# Side-chain replacements in a minibinder for ThiS

The target is thiamine biosynthesis protein ThiS from Kytococcus.

Target sequence: MSTPTTIRFNGTERTVPPGTTLEQLVTEVLGPGHAGVAAAVGQQVVPAGAWGLTVLAEGDQVELLTPVAGG

Starting binder sequence: MLKVEAKLEKKGDKVDVDITFYLKEGEWKTFNLTFTKNNIKTMTLLFNYLFEYMVEEYKKKGKLTEEEVEELSELAGKAFEEALEKVKKMLQ

Modelled complex:
């Protein structure tokens, strides 16, 4: 099955390949080695250690809180 | 002097909130939250999770005392609640 999975990402529709994990999504958006990121799927916080085990499903609501700057 | 500020910007059907933590010795950090009508509870959970993670890291590094974490927690709670009231009005 090669049909993309459609999710909502911070309120905007986004497609990802089937089988995409939350870790893969975060890395795509923020690059490798990201820090200071918190993520939720379906109104539940997903700890960073579990991102690689969290496969995104059709209709998932994904929320990220992202670092912007620091000094 | 510890301080927490929020800057809000409505962008269509969303409100972006940048929350800045001002820490000791001129250090500061800013994080972005994207609010919609449907994610207020979820963004609140994420903010609380990130805040606890951040203060724990700073405690481990010896950069915040327990008393300073308590002060920062009160400031963060006040700033977040004030920002949230504005977000709710902007998204009505």
């Amino acid at each position: 099955m090669s049909t993309p999975t459609t999710i909502r990402f911070n309120g905007t529709e986004r497609t990802v390949p089937p089988g995409t994990t939350l870790e893969q999504l975060v890395t795509e958006v923020l690059g490798p080695g990201h820090a200071g990121v918190a993520a939720a799927v379906g109104q539940q916080v997903v700890p960073a250690g579990a991102w690689g085990l969290t496969v995104l499903a059709e209709g998932d609501q994904v929320e990220l809180l992202t670092p912007v700057a620091g000094g | 002097m510890l301080k927490v500020e929020a800057k809000l910007e409505k962008k269509g059907d969303k409100v972006d909130v940048d929350i800045t933590f001002y820490l000791k010795e001129g250090e500061w950090k800013t994080f972005n939250l994207t609010f919609t009508k449907n994610n207020i509870k979820t963004m609140t959970l994420l903010f609380n999770y990130l805040f606890e993670y951040m203060v724990e890291e700073y405690k481990k590094k010896g950069k915040l005392t327990e008393e300073e974490v308590e002060e920062l927690s009160e400031l963060a709670g006040k700033a977040f609640e004030e920002a949230l009231e504005k977000v709710k009005k902007m998204l009505q």

All structures here are computer models of the target with its binder, so every binding outcome is a prediction, not a measurement.

## 1. What comes of changing binder phenylalanine 51 to leucine and tyrosine 53 to tryptophan?

Predicted binding is stronger, and this design becomes the reference. Both positions lie in the first helix. Position 51 has no steady target contact before or after, but Trp53 rests against target Gly36, which Tyr53 did not. Glycine leaves its backbone exposed to a broad ring, so tryptophan plausibly helps, though Leu51 may contribute.

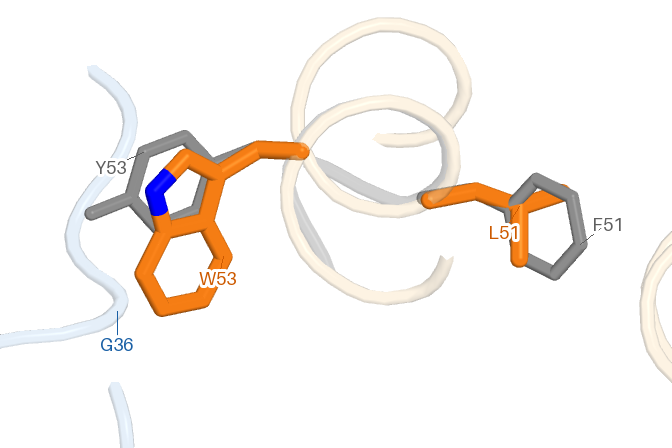
Tyrosine 53 to tryptophan and phenylalanine 51 to leucine near target Gly36, with old side chains gray, new ones orange and target residues blue. Here and below, any dashes link polar atoms that lie close in one sampled model; the text goes by what most predictions agree on, which may be fewer bonds.

## 2. How does the binder fare with phenylalanine 31 to methionine and alanine 83 to valine?

It ranks far lower. In the third strand, Phe31 lies against target Gly36, Leu65 and Pro67, whereas Met31 holds only Leu65. A flexible chain probably covers this patch less well than a flat ring. Position 83, in the second helix, stays off the interface.

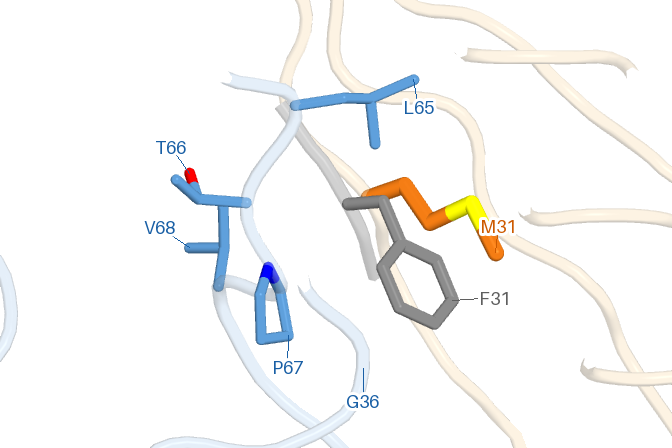
Phenylalanine 31 to methionine, with target Gly36, Leu65 and Pro67.

## 3. What follows from leucine 46 to alanine and tyrosine 49 to phenylalanine?

Predicted binding is much weaker. From the first helix, Leu46 nestles against target Ala38 to Ala40 and Glu63 to Leu65, while Ala46 only grazes the surface. Position 49 keeps its contact with target Val45, so lost hydrophobic bulk at 46 is the likelier cause.

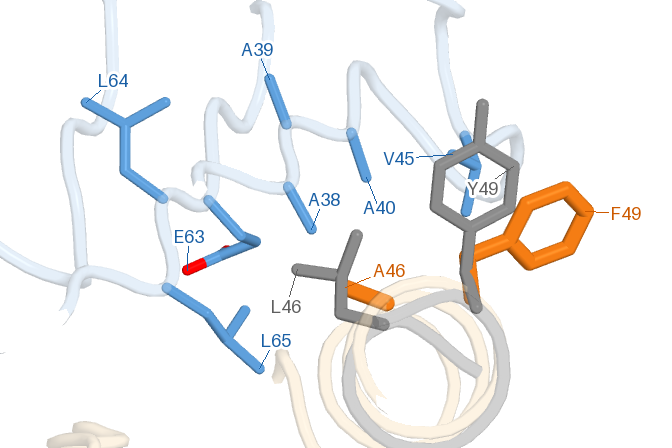
Leucine 46 to alanine and tyrosine 49 to phenylalanine, with target Ala38 to Ala40, Val45 and Glu63 to Leu65.

## 4. What about threonine 44 to serine and asparagine 48 to aspartate?

The pair is predicted to be harmless, and the reference stays. Neither of these first-helix positions engages the target steadily, before or after, which may explain why a smaller side chain and an added charge are tolerated.

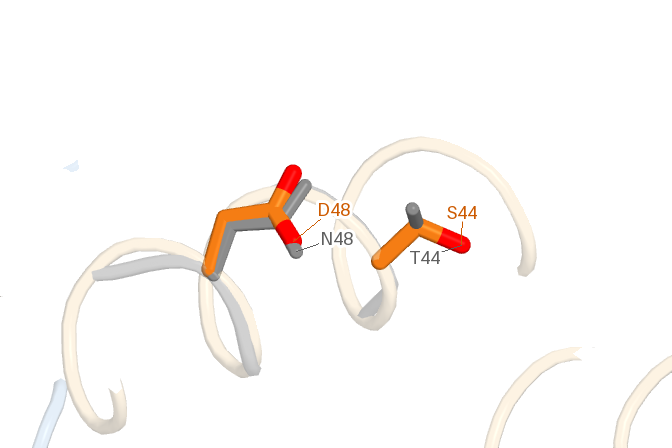
Threonine 44 to serine and asparagine 48 to aspartate, with no target residue near enough to draw.

## 5. What is the effect of lysine 14 to isoleucine and glutamate 27 to methionine?

This is a poorer predicted binder. Lys14, in the second strand, hydrogen-bonds to target Thr12 and the backbone of Asn10, and leans on Gly11. Isoleucine's side chain cannot donate hydrogen bonds, and these contacts vanish, probably explaining the drop. Third-strand position 27 only brushes target Gly71 either way.

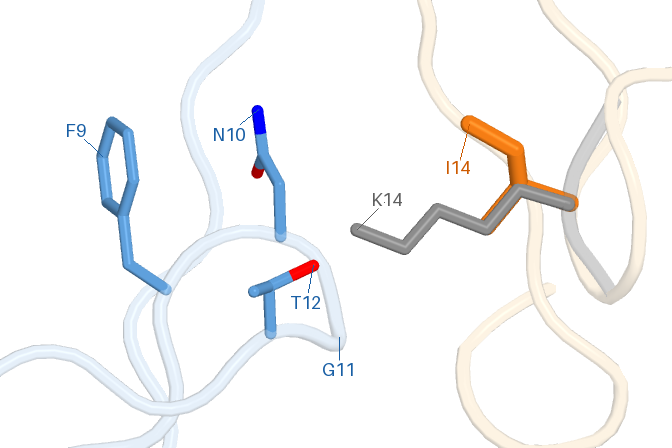
Lysine 14 to isoleucine, with target Asn10, Gly11 and Thr12.

## 6. Where do threonine 30 to valine and phenylalanine 31 to leucine leave the design?

It ranks far below the reference. Val30 preserves the backbone hydrogen bonds to target Val68 and Ala69. Leu31 keeps target Leu65 and Pro67 but misses Gly36, and binder Asn32 loses its backbone bond to target Thr66. The ring may therefore help seat the whole strand.

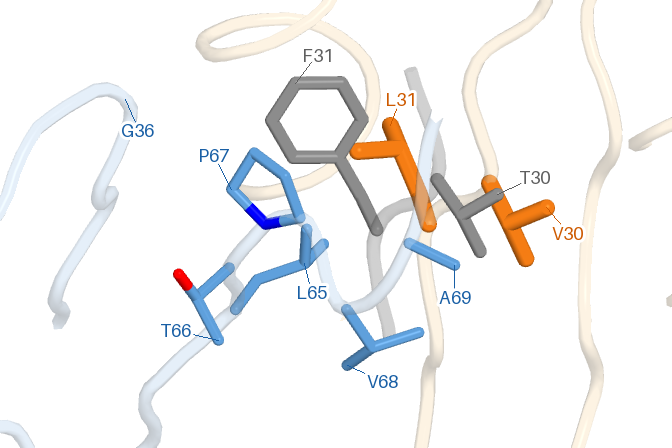
Threonine 30 to valine and phenylalanine 31 to leucine, with target Gly36 and Leu65 to Ala69.

## 7. What comes of aspartate 16 to phenylalanine and glycine 77 to asparagine?

The design is a better predicted binder and becomes the reference, carrying Leu51 and Trp53 along. Neither position 16, in the second strand, nor 77, in the second helix, has a steady target contact before or after. Contacts do not explain the gain, though an effect on the binder's own fold is possible.

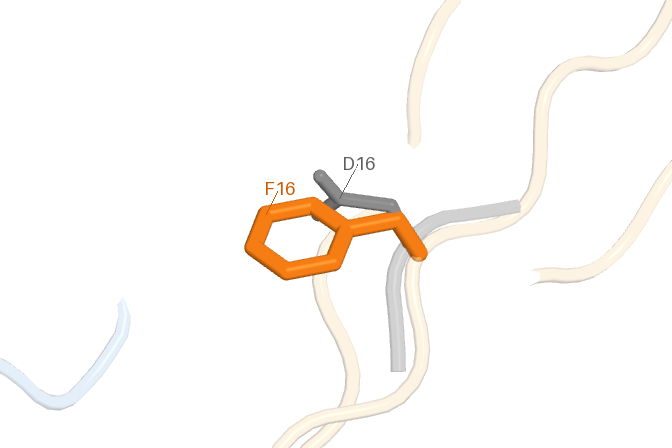
Aspartate 16 to phenylalanine, with no target residue near enough to draw.

## 8. How do tyrosine 22 to phenylalanine and lysine 29 to tyrosine play out?

Together they are expected to hurt badly. Second-strand position 22 stays off the interface. Tyr29 settles against target Ala69, which Lys29 only skimmed, but its third-strand neighbors shift. Binder Trp28 trades its backbone bond to target Gly71 for one to Gly70, and binder Thr30 loses its bond to target Ala69. The disturbed strand pairing seems to outweigh the added contact.

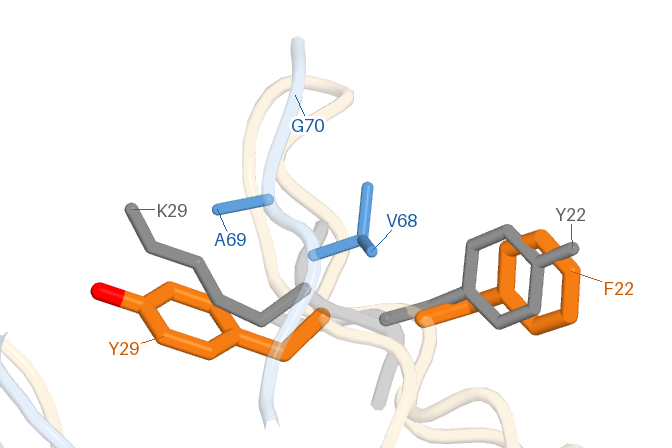
Lysine 29 to tyrosine and tyrosine 22 to phenylalanine, with target Val68, Ala69 and Gly70.

## 9. What happens with threonine 36 to valine and lysine 63 to tyrosine?

Predicted binding is about the same, so these loop replacements are not kept. Val36 sits against target Gly11, which Thr36 only grazed, while binder Lys14 loses that contact, perhaps an even trade. Binder position 63 stays clear of the target.

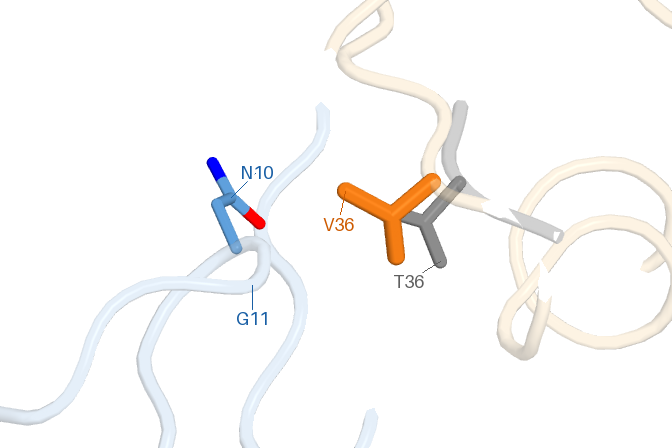
Threonine 36 to valine, with target Asn10 and Gly11.

## 10. What about phenylalanine 31 to arginine and leucine 45 to methionine?

The variant ranks lower. Arg31 retains target Leu65 and Pro67 and swaps packing on Gly36 for a hydrogen bond to its backbone. In the first helix, Met45 meets target Val45 more fully than Leu45 did. These new contacts apparently fall short of replacing the ring.

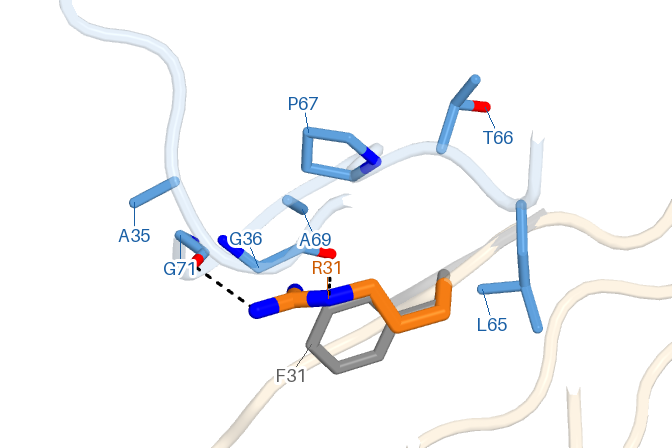
Phenylalanine 31 to arginine, with target Gly36, Leu65 and Pro67.

## 11. What follows from leucine 46 to aspartate and tyrosine 49 to isoleucine?

Predicted binding is far weaker. The model cannot place this binder reliably, so its contacts are unknown. Aspartate would put a negative charge in the largely nonpolar site of Leu46, near target Glu63, and isoleucine removes the ring that met target Val45. Either could contribute.

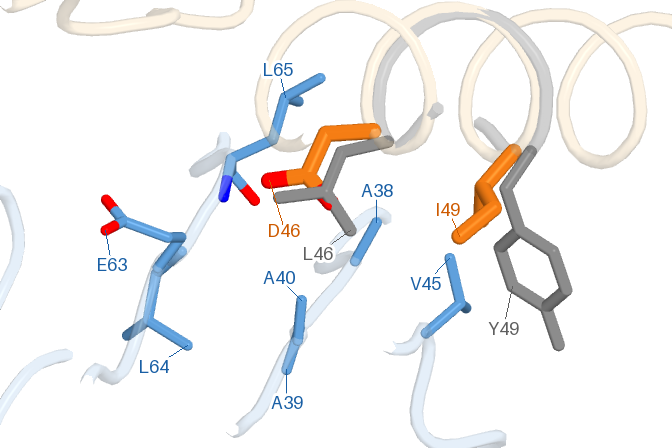
Leucine 46 to aspartate and tyrosine 49 to isoleucine, overlaid on the reference pose, with target Ala38 to Ala40, Val45 and Glu63 to Leu65.

## 12. How does the binder fare with phenylalanine 31 to methionine and phenylalanine 47 to methionine?

It is a much poorer predicted binder. Met31 gives up the ring's contacts and only brushes target Thr66, while first-helix position 47 still just skims target Leu65. Binder Lys14 and Asn32 lose hydrogen bonds to the target's backbone, suggesting a wider shift in fit.

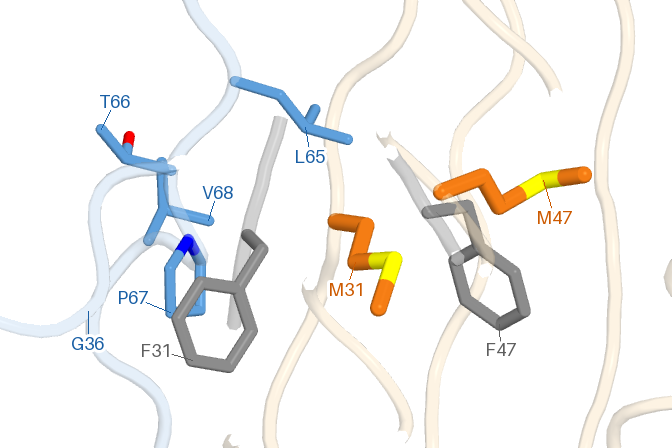
Phenylalanine 31 to methionine and phenylalanine 47 to methionine, with target Gly36 and Leu65 to Val68.

## 13. What is the effect of glutamate 27 to glutamine and tryptophan 53 to tyrosine?

This pair is predicted to be harmful. Position 27 keeps its faint touch on target Gly71, but Tyr53 loses the contact with target Gly36. That mirrors the first trial and supports the larger ring, although Gln27 prevents a clean test.

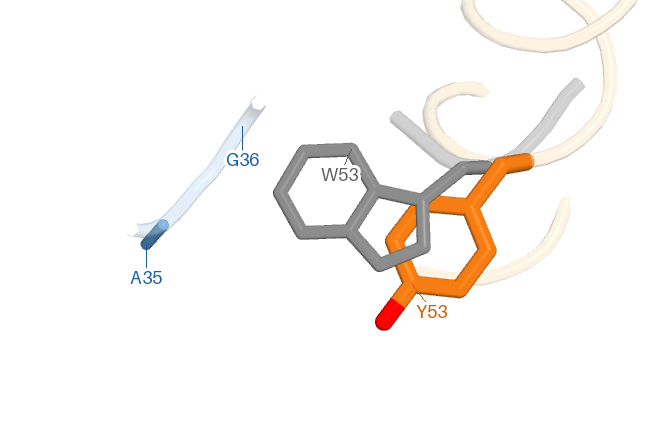
Tryptophan 53 to tyrosine, with target Ala35 and Gly36.

## 14. Where do leucine 33 to phenylalanine and phenylalanine 47 to methionine leave the design?

It ranks much lower. In the third strand, Phe33 meets target Leu65 as Leu33 did, while Met47 loses even a light touch there. Binder Lys14 lets go of target Asn10, Gly11 and Thr12. Repacking between the binder's strand and helix may have shifted the fit.

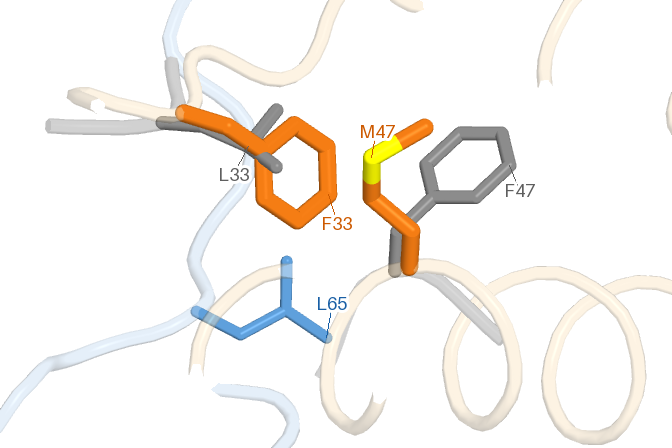
Leucine 33 to phenylalanine and phenylalanine 47 to methionine, with target Leu65.

## 15. What comes of phenylalanine 31 to valine and methionine 43 to isoleucine?

The combination is expected to hurt greatly. Val31 makes only glancing contacts and no longer reaches target Gly36 or Pro67. First-helix Ile43 gains firmer contact with target Glu63 and Leu65, apparently too little to offset the missing ring.

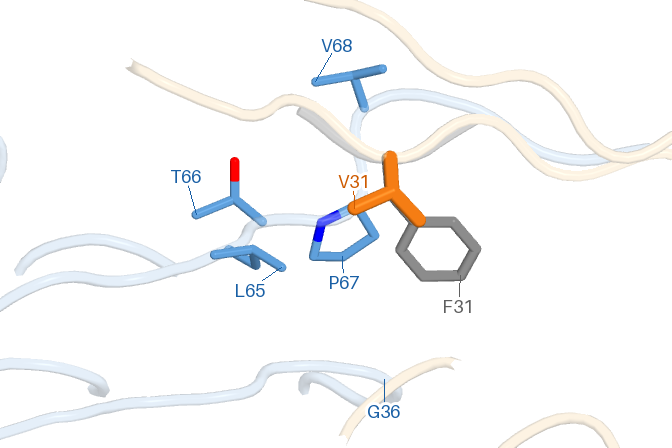
Phenylalanine 31 to valine, with target Gly36 and Leu65 to Val68.

## 16. What happens with leucine 46 to tyrosine and phenylalanine 47 to isoleucine?

The design ranks far lower, and no dependable binding arrangement emerges. Tyrosine may be too bulky for the site Leu46 fills. Alongside the alanine and aspartate trials, this suggests a need for a medium-sized nonpolar side chain, though Ile47 could share the blame.

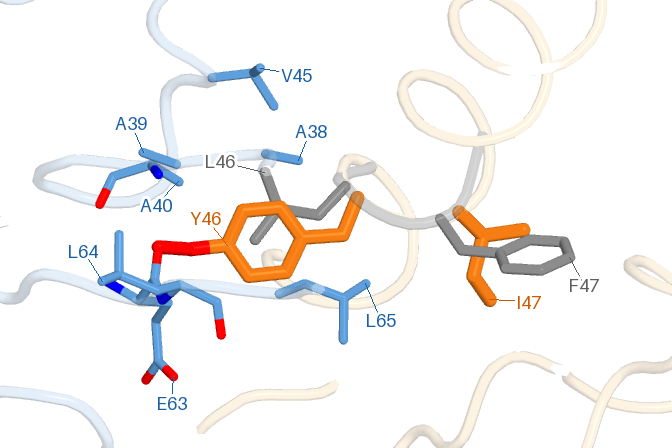
Leucine 46 to tyrosine and phenylalanine 47 to isoleucine, overlaid on the reference pose, with target Ala38 to Ala40 and Glu63 to Leu65.

## 17. How do asparagine 38 to serine and asparagine 39 to leucine play out?

Predicted binding weakens sharply. In the loop before the first helix, Asn39 hydrogen-bonds to target Glu63. Leu39 lies against target Asn10 and Glu63 but cannot make that bond, probably leaving the carboxylate short of a partner. Ser38 also loses the faint contact Asn38 had with target Gln43.

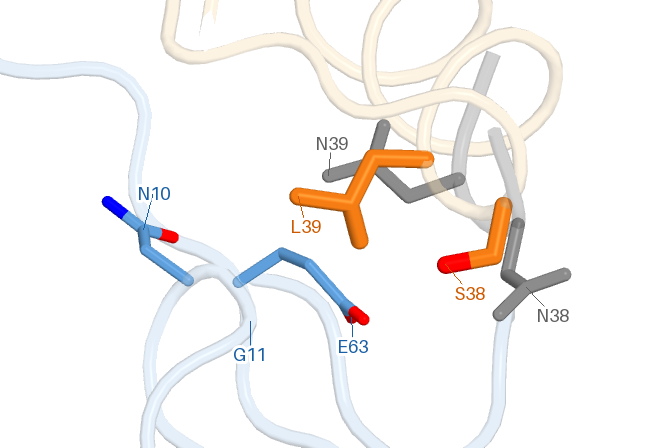
Asparagine 39 to leucine and asparagine 38 to serine, with target Asn10, Gly11 and Glu63.

## 18. What about tryptophan 28 to threonine and phenylalanine 31 to methionine?

This is a far poorer predicted binder. Trp28 covers target Ala69 to Gly71 and forms a backbone bond with Gly71, whereas Thr28 merely grazes Gly70. Met31 holds only target Leu65, and binder Thr30 loses its bond to target Ala69. Removing both rings probably loosens the third strand, but their shares cannot be separated.

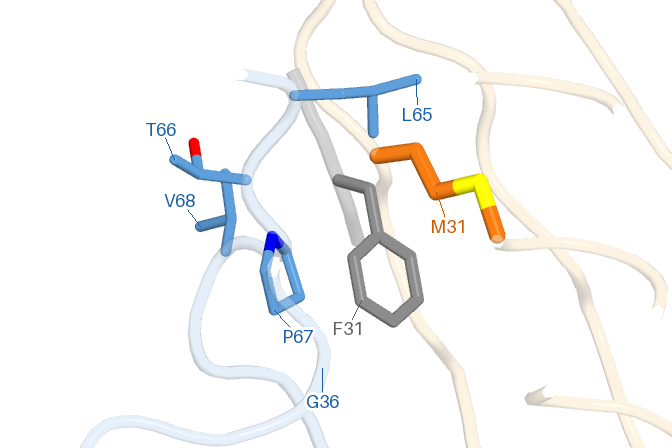
Phenylalanine 31 to methionine, with target Gly36, Leu65 and Pro67.

## What this target wants from a binder

The best design is the reference from trial 7, carrying Phe16, Leu51, Trp53 and Asn77. It ranks far above the start, with a confidently predicted interface.

Final binder sequence: MLKVEAKLEKKGDKVFVDITFYLKEGEWKTFNLTFTKNNIKTMTLLFNYLLEWMVEEYKKKGKLTEEEVEELSELANKAFEEALEKVKKMLQ

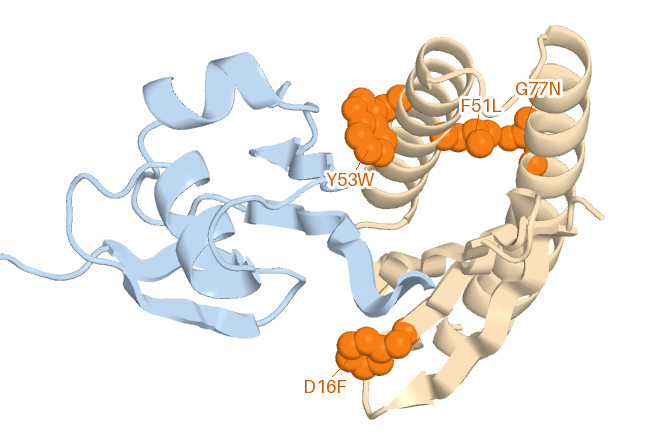
The final complex, with the target pale blue, the binder pale orange and side chains that differ from the start as orange spheres.

The predictions favor a binder strand paired with the target's C-terminal strand through the backbones of Trp28, Thr30 and Asn32. They favor rings over exposed target backbone: binder Trp28 on Ala69 to Gly71, Phe31 on Gly36, Leu65 and Pro67, and probably Trp53 on Gly36. Binder position 46 appears to need leucine's size and nonpolar character, with Leu33, Tyr49 and Leu50 extending the hydrophobic face. At the edges, hydrogen-bond donors are favored, with binder Lys14 serving target Asn10 and Thr12, and binder Asn39 serving target Glu63.

Because replacements came in pairs, each preference is an inference. The predictions argue against losing the ring at binder position 31, placing small, charged or bulky residues at 46, making 14 or 39 nonpolar, and gaining contacts at the expense of strand pairing.